Q: What chemical problem does this site on a Sel1 repeat protein from Neisseriaceae pose?

A: Its mostly helical surface mixes charges of both signs with aromatic and aliphatic side chains, so an antibody must cover greasy patches without stranding polar groups. Every structure and binding effect here comes from computation, not experiment.

Q: The target sequence is: MTSEFHPFQQLLTRAKAGDAECFYAVAVCYTTAYGVAADNEQALYWYKKAWKHQHDSETAMAIARIYFHQHNTRNAVYWLEKAVDLGDACAAFEYVQHLMNKKKIKSDILLWQLLTKVVASPDISDEQRNQAFDMIKELSKQ

The starting antibody Fv is: VH: EVQLQQSGAELVKPGASVKLSCTASGFTFTSSTIHWVKQRPEQGLEWIGRINPNNGFIKYDPKFQGKATITADTSSNSAYLQLSSLTSEDTAVYYCSRKDTSSPRFYWGQGTLVTVSA VL: DIQMTQSPSSLSASLGGKVTITCKASQDLFDELAWYQHKPGKGPRLLIHYADDLQPGIPSRFSGSGSGRDYSFSISNLEPEDIATYYCLQNDSPLTFGGGTKLEIK

Predicted complex (target, then binder):
């Protein structure tokens, strides 16, 4: 039960009044159970309002992770692709994994561009970078 | 006023290649994705692919991989569509379209007719 | 890949009447669906975005509705300039168009 003076309640009040700067923060509260019980449907509602106001990869990835946790791969990939289009390297790695698993292995320009960004990114773990190099080797055999 | 100006009509022979251009004015080119769309007579609109000049990503519809090559030149605020190994099925009007990276709004060029005739 | 099924493929209606066009997606589009008007010799014109948000300068006789996978578009008080082909569009990456609806005024 949330107190009227808890920081979450102040954020929620502002978000309900249309303060778009609060949308993302409210959604994070519902995801992490900060000042409110965890509720993924409420988190999705507020993340989608944040996305409509301003497209950023952090919001798209947050939505994708909720759908991944729900085993809704189709919806998760929908939002993952949005983060990739905005340049998120972690999203690019996950997207390449999805494309390689879903399609017969074929070289195409998007896969090469994504893999190049992944291997060069400081935001990718060494393990992920090595996996990306292995994918590059596999595509080069084509 | 935001405008996309496309290159003029093309009459080309089967087996040749053609390169179409789309030049933007009235906005920053790097804040947009540029899409190419094909329309044949009595047919619907078909998405060919897109380029995001800001991050360099290019994506094609699988039907157009190997047929189409999309490029961009940010210094001239232009995007290009090259079509290779032309056949009569490539006879169509080709549109470029701009989408702001943070918005669902699309702006469209006037179209370029490509006619492939022996 | 998202599939868009637009119905009907053609319509004939009277001046002053009302028409409704539907679009069904193969998955949830999260209201990220737009409606476009296309006339020969011109680029497509955006009418509605986010399923029901009418674009500035577009007459209020155009309207959109729907959510999830099922979306509708209506034109009331039909005028001669409404003769066009209308498309639904999933307007992010990749772009996916419905098959179009050719509207004629009888």
């Amino acid at each position: 039960m949330t107190s009227e003076f808890h920081p979450f309640q102040q954020l929620l009040t502002r978000a309900k009044a249309g303060d778009a700067e609060c949308f993302y923060a409210v959604a994070v509260c519902y995801t992490t159970a900060y000042g409110v019980a965890a509720d993924n449907e409420q988190a999705l509602y507020w993340y989608k309002k944040a996305w409509k106001h301003q497209h950023d990869s952090e919001t798209a990835m947050a939505i994708a992770r909720i759908y991944f946790h729900q085993h809704n791969t189709r919806n998760a990939v929908y939002w993952l692709e949005k983060a990739v289009d905005l340049g998120d390297a972690c999203a690019a790695f996950e997207y390449v994994q999805h494309l390689m698993n879903k399609k017969k292995i074929k070289s195409d320009i998007l896969l090469w561009q994504l893999l190049t960004k992944v291997v060069a990114s400081p935001d990718i773990s060494d393990e992920q970078r090595n996996q990306a190099f292995d994918m590059i080797k596999e595509l080069s055999k084509q | 006023e935001v405008q996309l100006q496309q290159s003029g009509a093309e009459l080309v022979k089967p087996g040749a290649s053609v390169k179409l251009s789309c030049t933007a004015s009235g906005f920053t080119f790097t804040s947009s994705t540029i899409h190419w769309v094909k329309q044949r007579p009595e047919q619907g609109l078909e998405w060919i692919g897109r380029i995001n000049p800001n991050n360099g990503f290019i994506k094609y519809d699988p039907k157009f991989q190997g047929k189409a090559t999309i490029t961009a030149d940010t210094s001239s605020n232009s995007a290009y569509l090259q079509l290779s190994s032309l056949t009569s099925e490539d006879t169509a009007v080709y549109y470029c379209s701009r989408k702001d990276t943070s918005s669902p709004r699309f702006y469209w060029g006037q179209g370029t007719l490509v006619t492939v005739s022996a | 890949d998202i599939q868009m099924t637009q119905s009907p493929s053609s319509l004939s209606a009277s001046l002053g009447g009302k028409v409704t066009i539907t679009c069904k997606a193969s998955q949830d589009l999260f209201d990220e669906l737009a409606w476009y008007q296309h006339k020969p010799g011109k680029g497509p014109r955006l009418l509605i975005h986010y399923a029901d948000d009418l674009q500035p300068g577009i007459p209020s006789r155009f309207s959109g509705s729907g959510s999830g996978r099922d979306y509708s578009f209506s034109i009331s008080n039909l005028e001669p300039e409404d003769i066009a082909t209308y498309y639904c569009l999933q307007n992010d990456s990749p772009l996916t168009f419905g098959g179009g609806t050719k509207l004629e005024i009888k």

How are residues named?

A: Numbering is sequential along each chain. Antibody residues are marked heavy or light, and unmarked ones are the target's. The baseline is the best design so far.

Q: The first round changes heavy Thr101 to Leu and Ser103 to Thr, both grazing His55, and light Phe30 to His, where the phenyl ring lies against Lys48, Tyr67, Asn75, Tyr78 and Trp79. True or false: predicted binding changes very little.

A: False; it deteriorates. No reliable pose emerges to explain why, and the baseline stays.

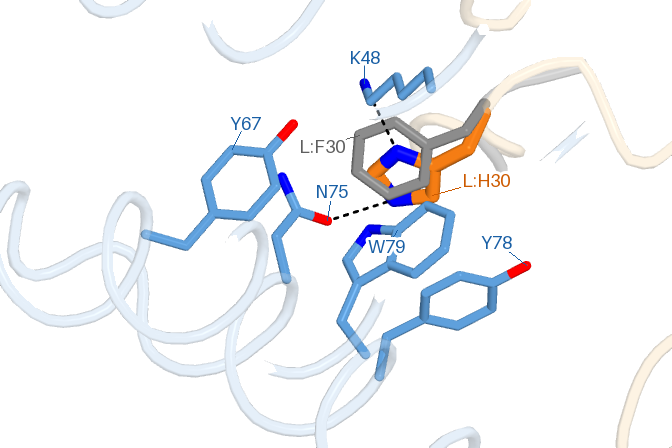
Light Phe30 to His beside Tyr67, Tyr78 and Trp79, with the old side chain gray, the new one orange and target residues blue. Throughout, dashed lines are the polar contacts of just the one model drawn; only those that persist from model to model count as bonds in the text.

Q: Next come heavy Asn55 to Thr, whose backbone bonds to Lys117, and heavy Thr101 to Leu. Does this variant bind less well?

A: No, it is predicted to bind better and becomes the baseline. Heavy Thr55 loses that hydrogen bond, but heavy Leu101 in CDR-H3 packs against Asp85 and Leu86 while its backbone bonds to His55. The added packing may help, though neither replacement is tested alone.

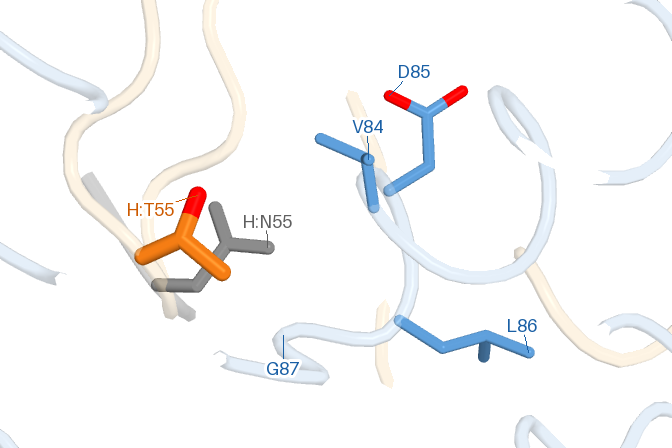
Heavy Asn55 to Thr near Asp85 and Gly87.

Q: In CDR-H2, heavy Phe57 covers Val84, Gln113, Leu114 and Lys117, and heavy Ile58's backbone bonds to Gln113. How do Phe57 to Ile and Ile58 to Leu alter recognition?

A: Modelled recognition is essentially unchanged, so the baseline stands. Heavy Ile57 only skims the patch and the backbone bond survives, suggesting the ring is dispensable.

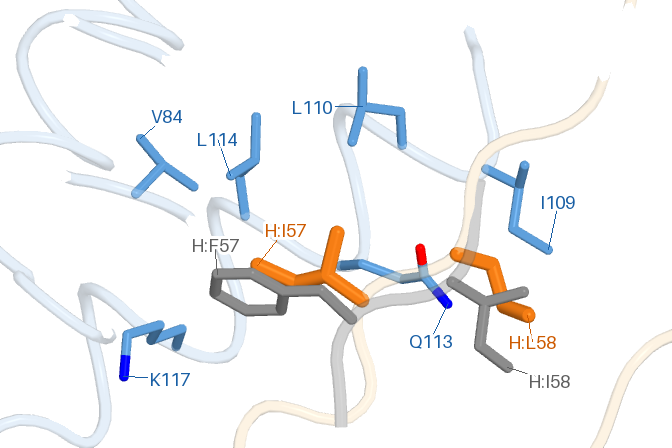
Heavy Phe57 to Ile and Ile58 to Leu near Val84, Gln113 and Leu114.

Q: How does heavy Pro104 to Gly, at a position without steady contact, change affinity together with light Phe30 to His in its aromatic pocket?

A: It probably raises predicted affinity, and both carry forward. Light His30 keeps the packing and adds hydrogen bonds to Lys48 and Asn75, while heavy Ser102 gains a backbone bond with His55. Imidazole may suit the pocket's polar rim, and glycine may let CDR-H3 settle.

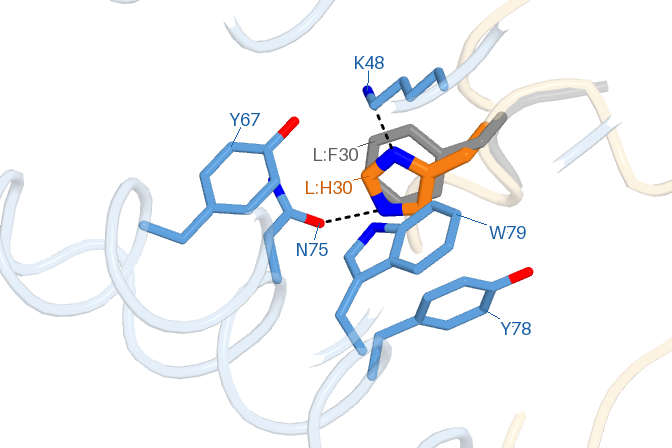
Light Phe30 to His among Lys48, Asn75 and Trp79.

Q: Now heavy Ser102 to Arg, at that backbone bond, joins light Tyr50 to His, where tyrosine rests on Lys52. True or false: predicted binding barely moves.

A: False; it deteriorates sharply, and both are dropped. Light His50 reaches His55, but light His30 loses Lys48 and light Glu32 loses its bond to Tyr78. The new contact may come at the expense of CDR-L1's fit.

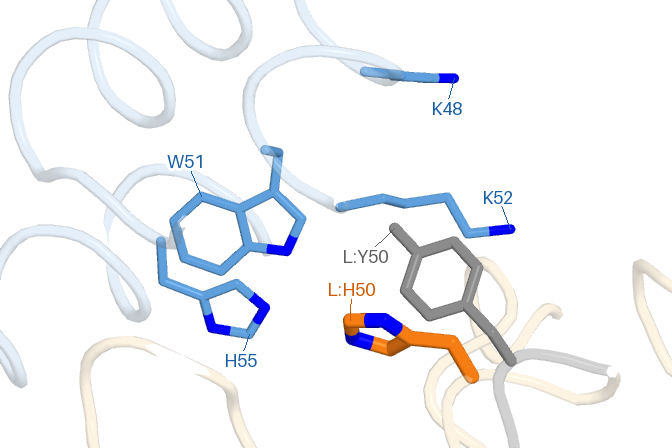
Light Tyr50 to His near Lys52 and His55.

Q: Take heavy Phe57 to Asp on the Val84 patch, heavy Ile58 to Leu by Gln113, and light Tyr50 to Asp by Lys52. Is binding weaker?

A: Yes, far weaker in the prediction, so nothing is kept. Heavy Asp57 sits near Asp85, plausibly repelling it. The heavy 58 backbone bond disappears, as does light Asp53's salt bridge to Lys52.

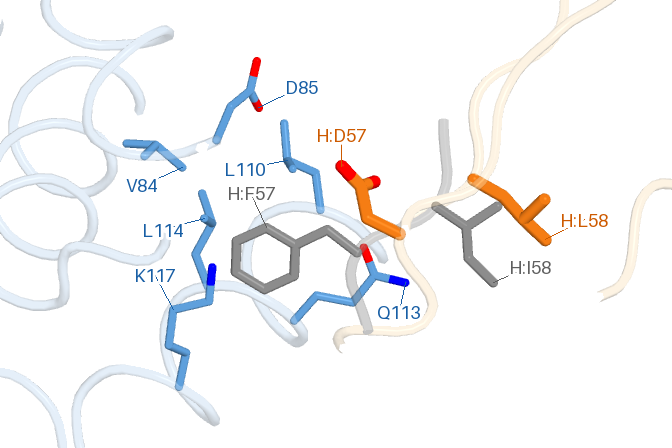
Heavy Phe57 to Asp and Ile58 to Leu near Asp85, Gln113 and Leu114.

Q: Heavy Ser103 brushes His55, light Gln55 has no steady contact, and light Asn91 brushes Lys82. How do Ser103 to Thr, Gln55 to Glu and Asn91 to Gly alter recognition?

A: Computed recognition improves, making this the baseline. Heavy Thr103 still only brushes His55 and the others make no steady contact, so contacts do not explain the gain.

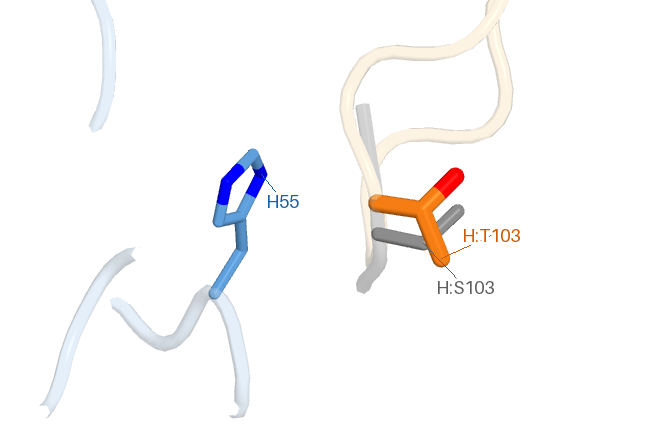
Heavy Ser103 to Thr beside His55.

Q: Heavy Leu101 packs on Asp85, light Leu29's backbone bonds to Tyr78, and light Asp92 pairs with Lys82. What do Leu101 to Met, Leu29 to Phe and Asp92 to Ile do to affinity?

A: Predicted affinity falls steeply, and the baseline holds. Heavy Met101 preserves its contacts, but the light chain loses both the backbone bond and the salt bridge, making it the likelier cause.

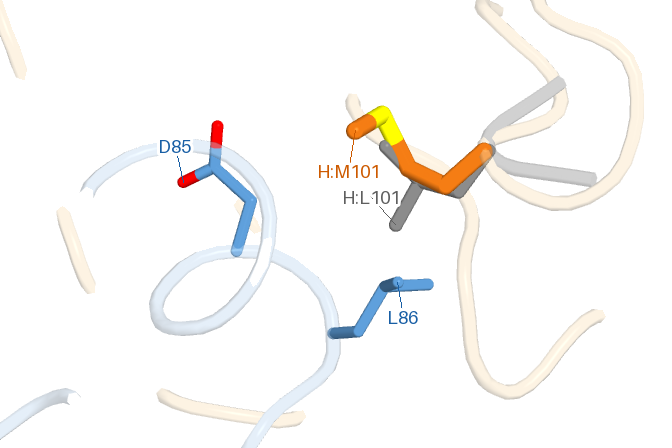
Heavy Leu101 to Met beside Asp85 and Leu86.

Q: Consider heavy Ile58 to Glu and Ser102 to Asp, at the backbone bonds to Gln113 and His55, plus light Asp53 to Glu, at the Lys52 salt bridge. True or false: predicted binding changes little.

A: True, so the baseline remains. Heavy Asp102 loses its bond, but the other two interactions persist, presumably because one uses backbone and the other retains a carboxylate.

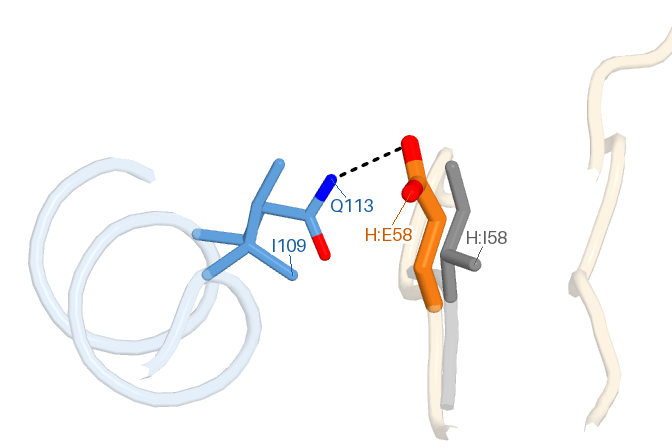
Heavy Ile58 to Glu near Ile109 and Gln113.

Q: The light chain now takes Leu29 to Ile by Tyr78, His30 to Phe in the pocket, and Asp53 to Thr by Lys52. Does it bind less well?

A: No, about as well in the model, and the baseline stays. Light Phe30 packs without hydrogen bonds, and light 53 and 92 lose their salt bridges. Light Ile29 keeps its backbone bond and adds packing on Tyr78, which may compensate.

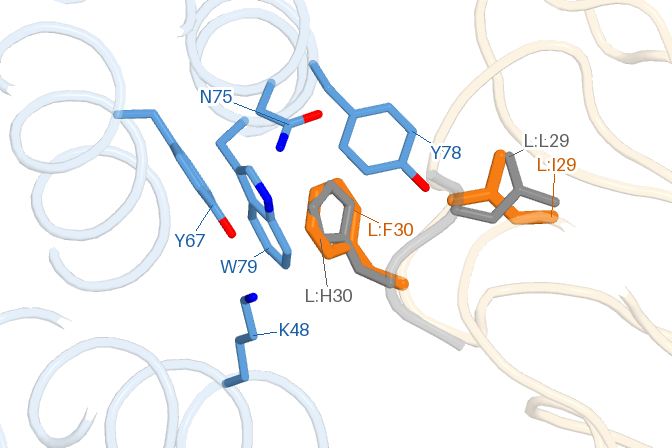
Light His30 to Phe and Leu29 to Ile near Asn75, Tyr78 and Trp79.

Q: How is recognition altered by heavy Phe57 to Asn on its patch, heavy Ile58 to Leu by Gln113, and light Tyr50 to His, where tyrosine bonds to Trp51 and rests on Lys52?

A: Predicted recognition worsens greatly, and all are discarded. Heavy Asn57 packs only on Leu110, heavy Leu58 loses its bond, and light Glu32 again releases Tyr78. Either lost aromatic ring could be responsible.

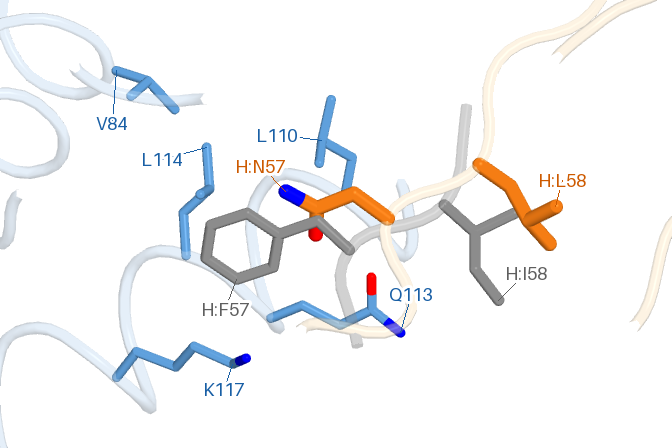
Heavy Phe57 to Asn and Ile58 to Leu near Leu110, Gln113 and Leu114.

Q: Heavy Arg50 pairs with Asp85, and light His30 bonds to Lys48, Asn75 and Trp79. How do Arg50 to Lys and His30 to Met change affinity?

A: They probably lower computed affinity and are not kept. Heavy Lys50 retains the salt bridge, though CDR-H2 loosens from Gln113. Light Met30 loses the hydrogen bonds and the packing on Asn75 and Tyr78, suggesting a ring fits better.

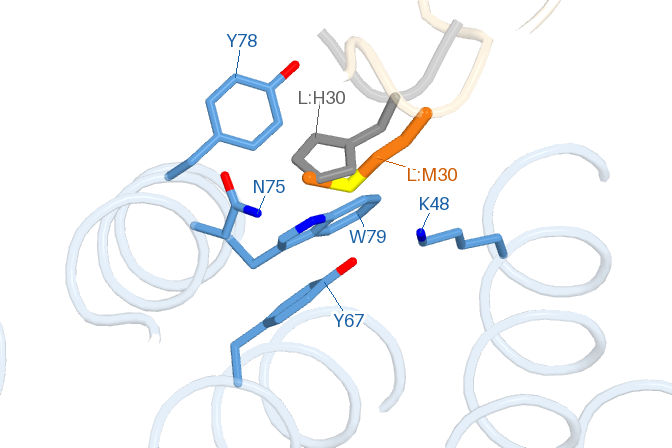
Light His30 to Met among Lys48, Tyr67 and Trp79.

Q: Then come heavy Ser102 to Phe, at the His55 backbone bond, and light Asp28 to Ser, which grazes Asn75 and Tyr78. True or false: predicted binding hardly changes.

A: False; it deteriorates, leaving the baseline in place. Both positions keep their contacts. Light Asp92 loses Lys82, but that has been tolerated before, so the cause is unclear.

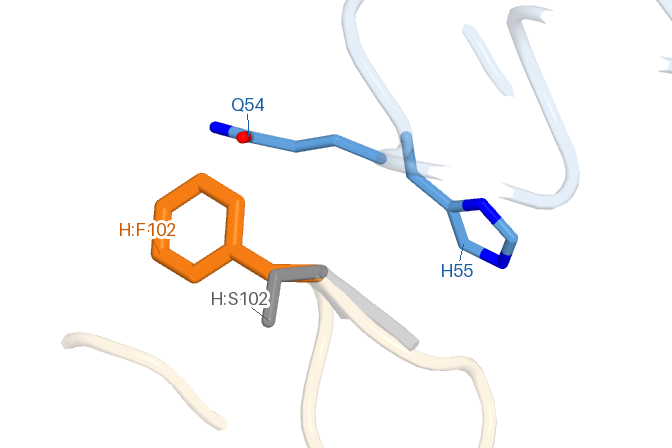
Heavy Ser102 to Phe near Gln54 and His55.

Q: With heavy Gly56 to Thr, where the backbone bonds to Gln113, and heavy Phe57 to Leu on the neighbouring patch, does binding weaken?

A: No, it is predicted to be about as good, and the baseline continues. The bond goes, but heavy Leu57 packs on Gln113 and Leu114, apparently enough cover.

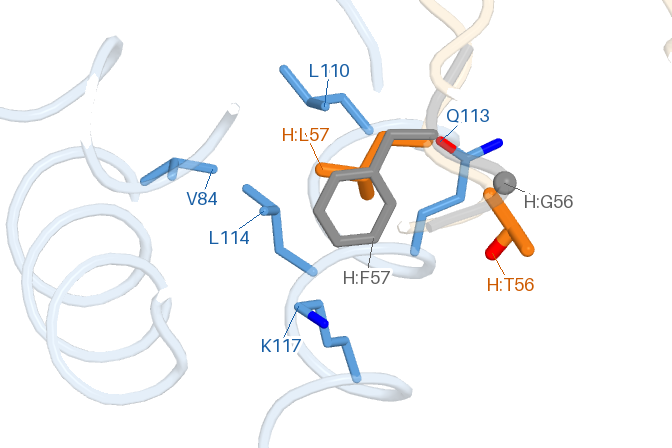
Heavy Gly56 to Thr and Phe57 to Leu near Gln113 and Leu114.

Q: Heavy Leu101 touches His55 and Asp85, light Leu29 bonds to Tyr78, and light Glu32 engages Trp51, Tyr78 and Lys82. How do Leu101 to Lys, Leu29 to Phe and Glu32 to Phe alter recognition?

A: Modelled recognition worsens severely, and the baseline stands. No dependable pose emerges. Removing a carboxylate with three partners is a plausible cause, though light Phe29 also figured in an earlier steep fall.

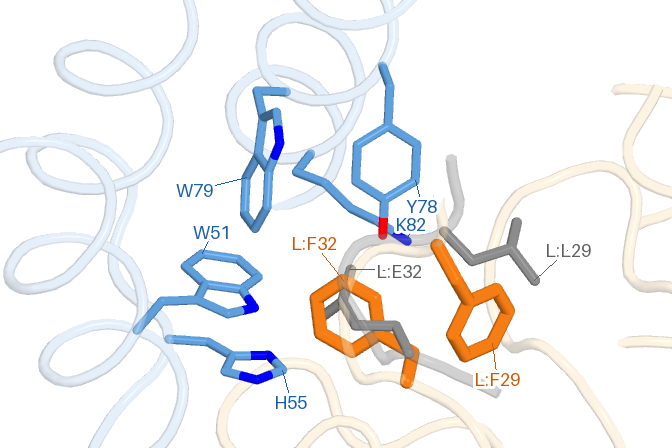
Light Glu32 to Phe and Leu29 to Phe near Trp51, Tyr78 and Lys82.

Q: How does affinity respond to heavy Phe57 to Ile on its patch, with light Ser93 to Thr, which skims Glu81 and Asp85?

A: Predicted affinity probably stays the same, as does the baseline. Heavy Ile57 packs on Gln113 and Leu114, and light Thr93 remains peripheral. A smaller hydrophobe again seems sufficient.

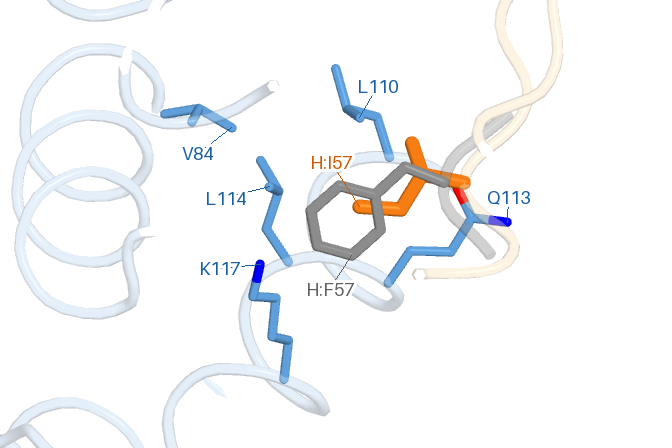
Heavy Phe57 to Ile near Gln113 and Leu114.

Q: Which design is best overall?

A: The seventh round's, predicted to bind far better than the start, with moderate confidence in its interface. It gains heavy Thr55, Leu101, Thr103 and Gly104, and light His30, Glu55 and Gly91.

Its sequence is: VH: EVQLQQSGAELVKPGASVKLSCTASGFTFTSSTIHWVKQRPEQGLEWIGRINPNTGFIKYDPKFQGKATITADTSSNSAYLQLSSLTSEDTAVYYCSRKDLSTGRFYWGQGTLVTVSA VL: DIQMTQSPSSLSASLGGKVTITCKASQDLHDELAWYQHKPGKGPRLLIHYADDLEPGIPSRFSGSGSGRDYSFSISNLEPEDIATYYCLQGDSPLTFGGGTKLEIK

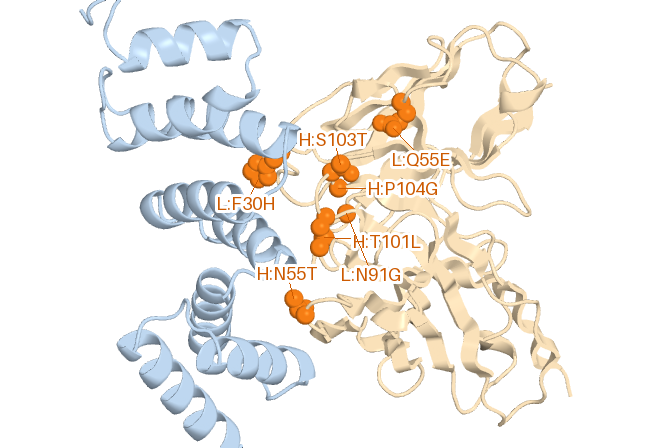
The final complex, with the target pale blue, the antibody pale orange and side chains differing from the start as orange spheres.

Q: What does this target want from a binder?

A: The predictions favor a ring, His or Phe, at light 30 against Tyr67, Tyr78 and Trp79, and a hydrophobe at heavy 57 over Leu114. They favor light Tyr50 by Trp51 and Lys52, acids at light 32 and 92 facing Lys82, heavy Arg50 facing Asp85, and heavy Leu101 against Asp85, with backbone bonds to His55, Tyr78 and Gln113.

They argue against Asp or Asn at heavy 57, Phe at light 29, bulky residues at heavy 102, and replacing light Tyr50 or Glu32. Since replacements always come in groups, each preference is an inference.